# Minibinder design against Leptospira gluconate 2-dehydrogenase subunit 3-like protein

Target sequence: MLSISRKSFLALLLFCAGIKSKIRYFYFSDSETKTVAAFSEVVLPITEPGMPNLEEANVMRRLDEELYFVSEEIQEDFHSAVMVLEYLPIFYGHFSFFSNLSREKREELLSLWSETDSDIVRAVVGNLKLLVCLVYYGHKSTWEQISYPGPFGNPPEKWSEARIHYQNLVNGKEI

Starting binder sequence: DRPLLKAAAAAFKVVDKAVKNPETVDVKDAEKALIKAIRKVKAAAGPEDLPEARKLLRVAKRLLNKFGVPVTDKVDEEIDS

Every structure and outcome here is a computed prediction, and none is measured.

Round 1. The double mutation R2Q/K66L is predicted to be harmful, so the starting sequence remains the working design. Binder Arg2, in helix 1, originally rests against target Phe95, while Lys66, in helix 3, forms salt bridges with target Glu73 and Asp77. The variant cannot be placed reliably on the target. Leucine's inability to pair with acids is a plausible cause, but the two mutations are not separated here.

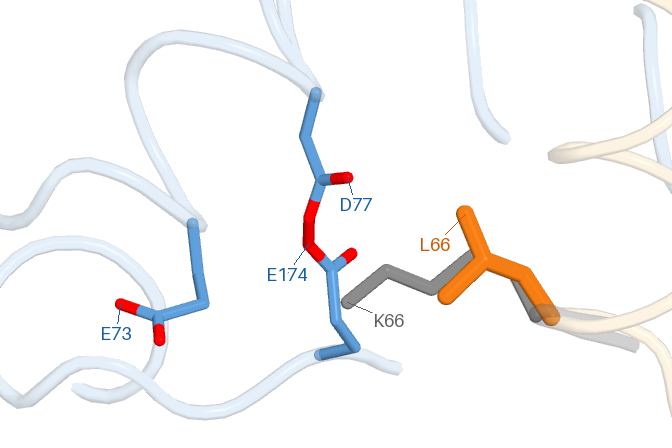
K66L near target Glu73, Asp77 and Glu174, with the old side chain in gray, the new one in orange and target residues in blue. The close-ups each come from a single predicted structure, whose polar contacts are dashed; a bond that most other predictions lack is treated as absent in the text.

Round 2. With R62A, computed binding goes down. Binder Arg62, in helix 3, hydrogen-bonds to the backbone of target Glu73, lies against Glu76 and forms a salt bridge with Asp77. Alanine has neither the reach nor the charge for this acidic patch, which may be why the binding mode becomes uncertain. Arg62 stays.

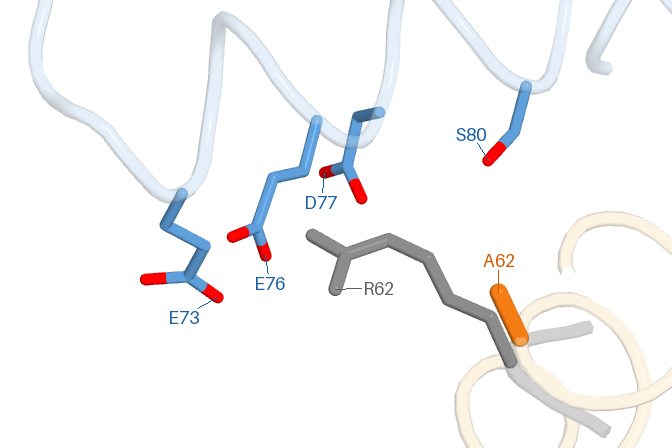
R62A with target Glu73, Glu76, Asp77 and Ser80.

Round 3. The L56K variant is predicted to bind more weakly. Binder Leu56, in helix 3, sits against target Met83 and Tyr87, and with lysine there is no dependable model of the complex. A charged group probably fits poorly on this largely nonpolar surface, and leucine is retained.

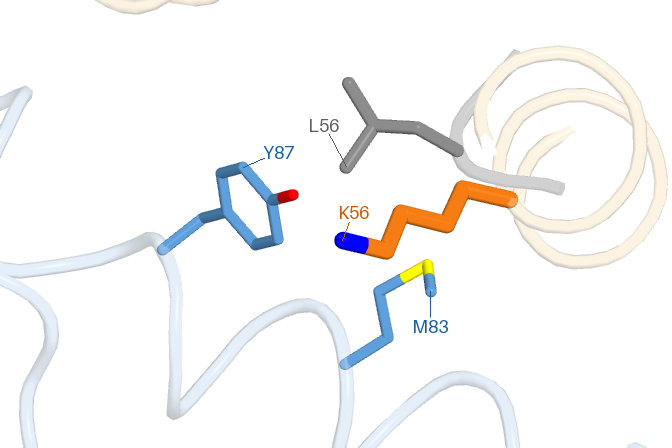
L56K, laid onto the earlier design's pose, with target Met83 and Tyr87.

Round 4. With L5F/K13N, both in helix 1, the modelled interface improves greatly, and the pair enters the working design. Binder Phe5 meets target Ile90 and Phe97, as leucine did. Lys13 only grazes target Phe91, and Asn13 has no consistent partner. Elsewhere, binder Phe12 trades target Val84 for Ile120, binder Glu52 gains a hydrogen bond to Tyr87, and binder Leu56 reaches Phe91. The gain may come from this resettling of the helices, but neither mutation can be credited alone.

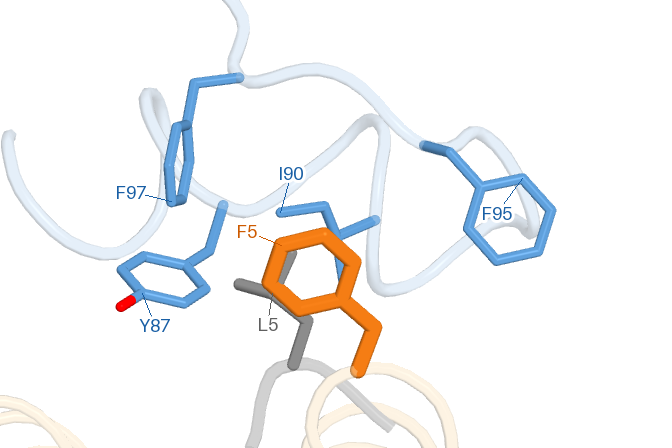
L5F with target Tyr87, Ile90, Phe95 and Phe97.

Round 5. K17T sends computed binding sharply down and is set aside. Binder Lys17, in helix 1, has no lasting contact with the target, yet the threonine variant lacks a well-defined placement. The contacts do not explain this result.

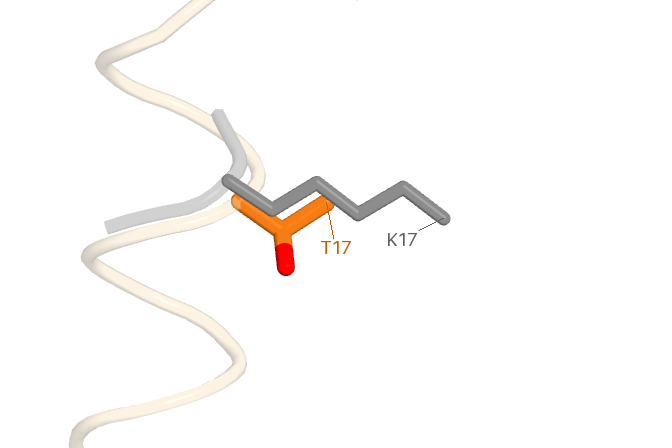
K17T, with no target residue close enough to be drawn.

Round 6. A60F is predicted to be helpful and joins the working design. Binder Ala60, in helix 3, makes no regular target contact, whereas phenylalanine reaches target Phe91. The larger ring probably extends the nonpolar packing around a residue already met by binder Ala9, Phe12 and Leu56. Binder Lys6 also gains contact with target Phe95, while Arg62 loses a salt bridge to target Glu76.

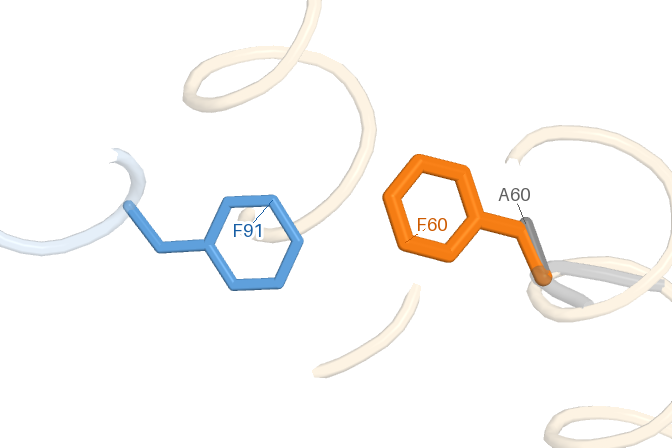
A60F with target Phe91.

Round 7. K17T/A37E leaves computed binding essentially unchanged and is not adopted. Neither binder position, 17 in helix 1 or 37 in helix 2, engages the target consistently before or after. Phe60 or Glu37 might offset the penalty seen in round 5, but the contacts do not show how.

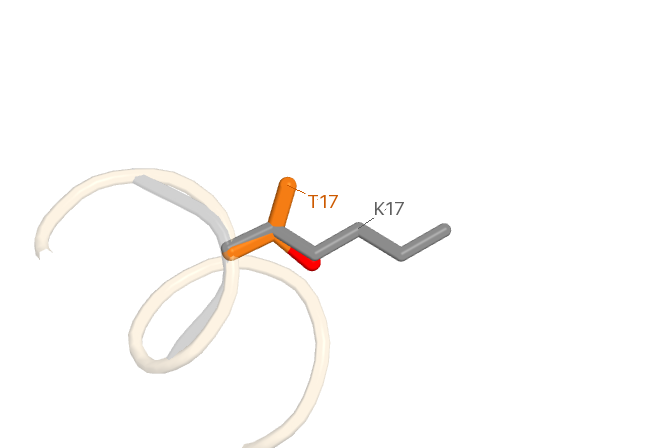
K17T, with no target residue within drawing range.

Round 8. F12V is predicted to be very harmful. Binder Phe12, in helix 1, spans target Phe91 and Ile120, while the valine variant has no reliable bound arrangement. Valine is also hydrophobic, so the likely requirement is a side chain large enough to bridge both residues. Phe12 is kept.

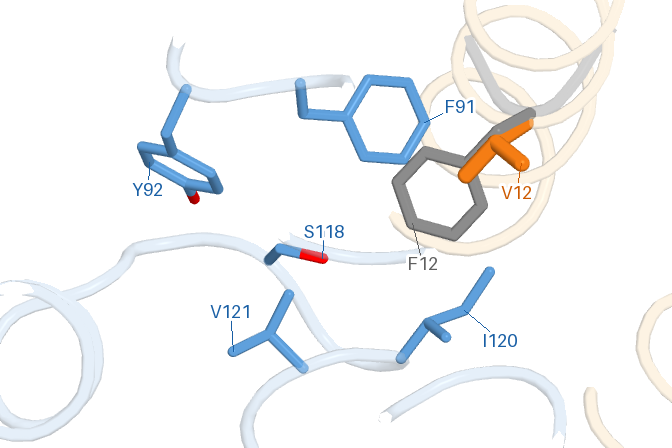
F12V with target Phe91, Tyr92, Ser118, Ile120 and Val121.

Round 9. Under L56Y/K66I, both in helix 3, the modelled interface deteriorates severely, and neither is carried forward. Binder Tyr56 keeps leucine's contacts with target Met83 and Tyr87 but loses Phe91. Binder Ile66 gives up the salt bridges to target Glu73 and Asp77 and only brushes the latter. Either loss could matter, and a renewed salt bridge from binder Arg62 to target Glu76 evidently does not compensate.

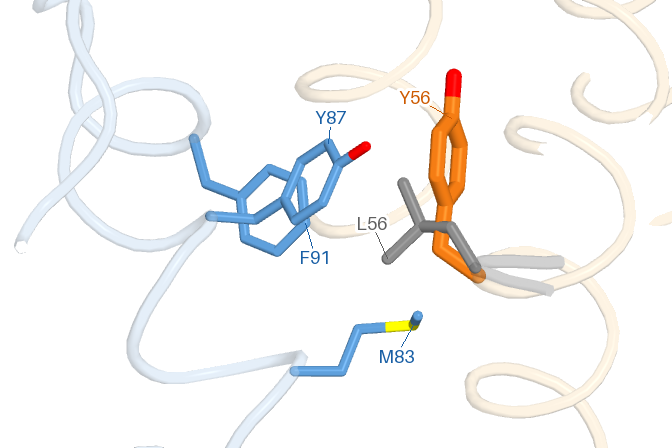
L56Y with target Met83, Tyr87 and Phe91.

Round 10. L63I is predicted to be harmless, with no clear gain. Both side chains at this helix 3 position lie against target Ile120, and binder Phe12 picks up target Tyr92. The site appears to accept either branching pattern of a similarly sized hydrophobic residue. The working design keeps Leu63.

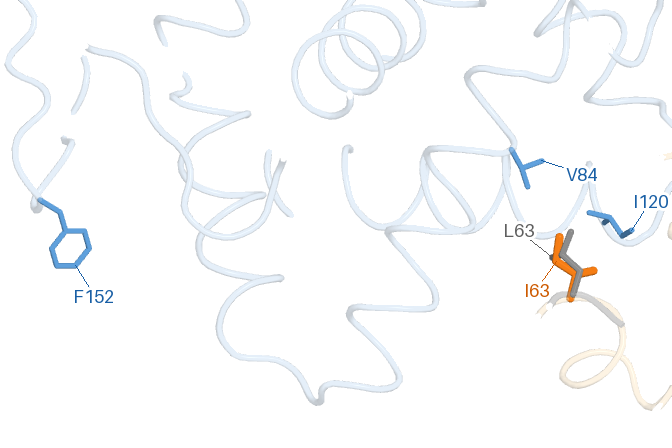
L63I with target Val84, Ile120 and Phe152.

Round 11. With F5L/K6R in helix 1, computed binding holds about level, and the working design is unchanged. Binder Leu5 retains target Ile90 and Phe95 but loses Phe97, while Arg6 leans on target Phe95 as lysine did. A ring at position 5 seems dispensable in this setting, a further reason not to assign the round 4 gain to L5F alone.

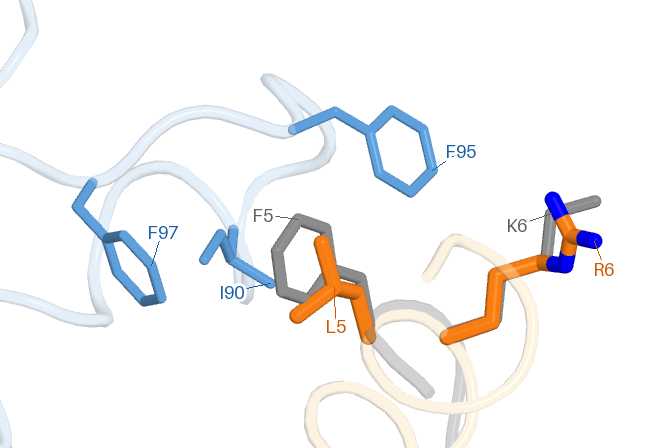
F5L/K6R with target Ile90, Phe95 and Phe97.

Round 12. The F67Y variant is predicted to bind about as tightly as the working design. Binder Phe67, in helix 3, touches target Asp119, Ile120 and Ala123, and tyrosine keeps Asp119 and Ile120. Its hydroxyl gains no hydrogen bond to the target, which may explain the lack of benefit. Phe67 remains.

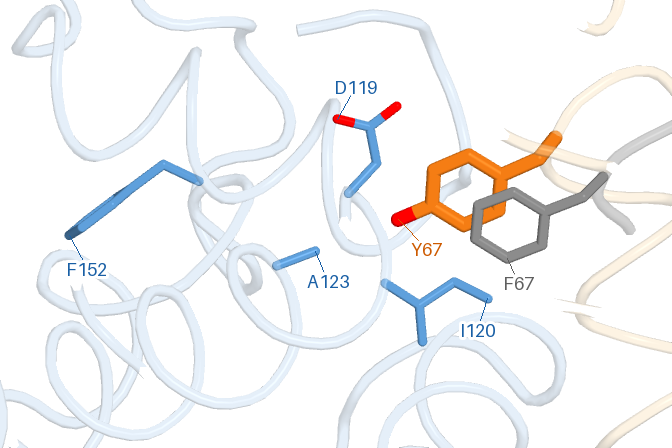
F67Y with target Asp119, Ile120, Ala123 and Phe152.

Round 13. F5K makes little difference to computed binding and is not taken up. Binder Lys5 still lies on target Ile90, but replaces the ring's packing against Phe95 and Phe97 with a hydrogen bond to the Phe95 backbone. Binder Lys6 loses its contact with Phe95. Lysine's long carbon chain and polar tip may together make up for the lost packing.

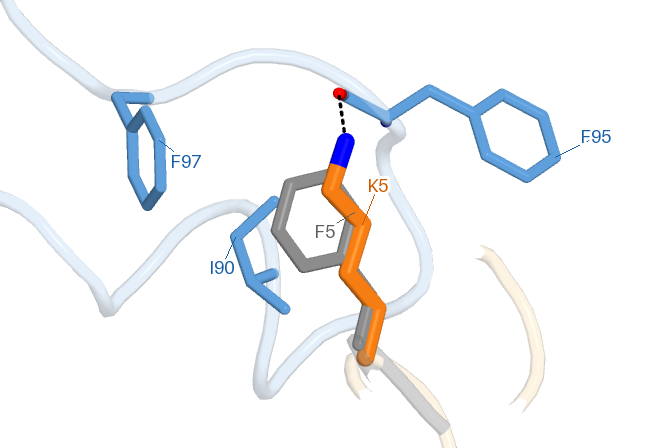
F5K with target Ile90, Phe95 and Phe97.

Round 14. With A9W, the modelled interface deteriorates. Binder Ala9, in helix 1, fits against target Phe91. Tryptophan keeps that contact, hydrogen-bonds to the Phe91 backbone and reaches target Gly93. These added contacts do not account for the decline, though the bulky ring may strain a closely packed spot. Ala9 stays.

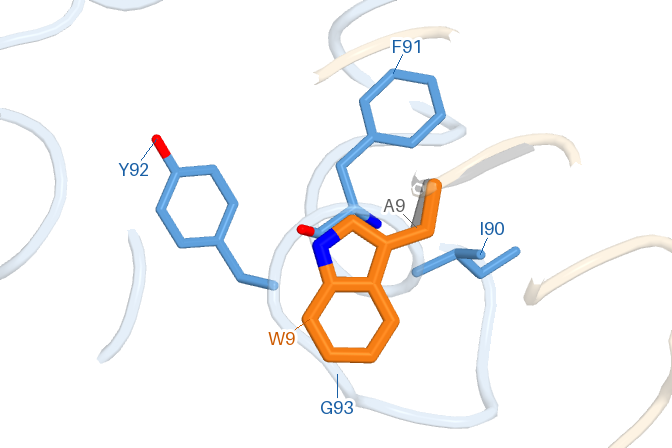
A9W with target Ile90, Phe91, Tyr92 and Gly93.

Round 15. F5K/K28E is predicted to be harmless but no improvement, so the working design stands. Binder Lys5 again touches target Ile90 and bonds to the Phe95 backbone, and binder Lys6 again loses Phe95. Position 28, in helix 2, has no stable target partner as lysine or glutamate, consistent with the charge reversal having little effect.

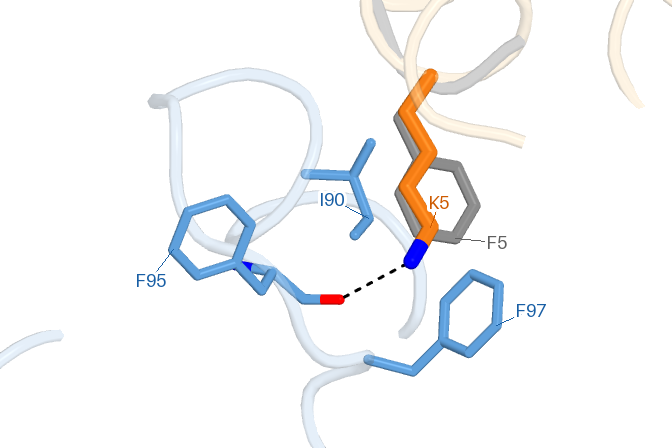
F5K beside target Ile90, Phe95 and Phe97.

Round 16. The K66G variant is predicted to bind more weakly, and Lys66 is kept. Glycine removes the salt bridges to target Glu73 and Asp77, although binder Arg62 gains one to Glu76. Unlike rounds 1 and 9, this round isolates position 66. Lost charge pairing fits all three outcomes, and glycine may also destabilize helix 3.

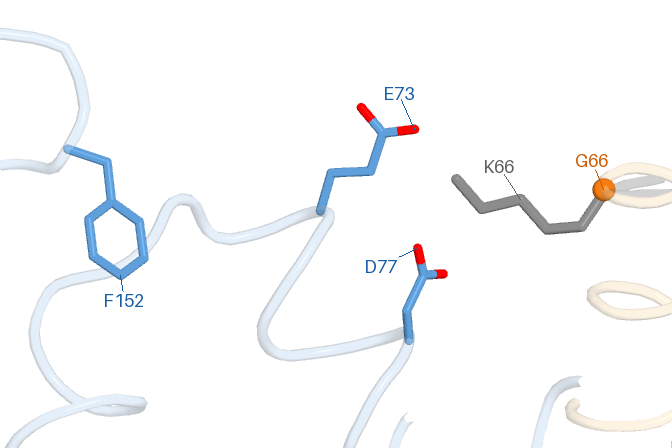
K66G with target Glu73, Asp77 and Phe152.

The best design overall is the working design from round 6. It carries L5F/K13N/A60F, has a confidently modelled interface and is predicted to bind far more tightly than the start.

Final binder sequence: DRPLFKAAAAAFNVVDKAVKNPETVDVKDAEKALIKAIRKVKAAAGPEDLPEARKLLRVFKRLLNKFGVPVTDKVDEEIDS

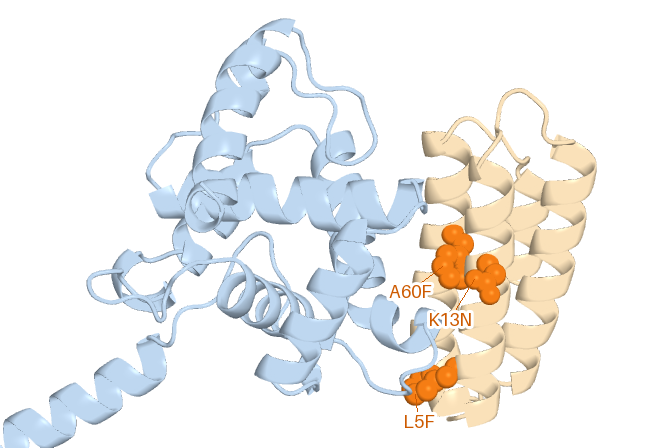
The whole final complex, with the target in pale blue, the binder in pale orange and the side chains changed by L5F/K13N/A60F as orange spheres.

The predictions favor a binder whose helices 1 and 3 cover target Met83, Tyr87, Phe91 and Ile120 with nonpolar side chains: aromatic rings at binder positions 12 and 60, leucine at 56 and a small residue at 9. Beside that core, they favor long, positive side chains at 62 and 66 to pair with target Glu73 and Asp77. Phe5 and Asn13 help as a pair, although position 5 also accepts lysine in the final design, just as 63 accepts isoleucine and 67 tyrosine. The changes to avoid, as modelled, are shrinking Phe12, putting lysine at 56 or tryptophan at 9, and removing the positive charge at 62 or 66.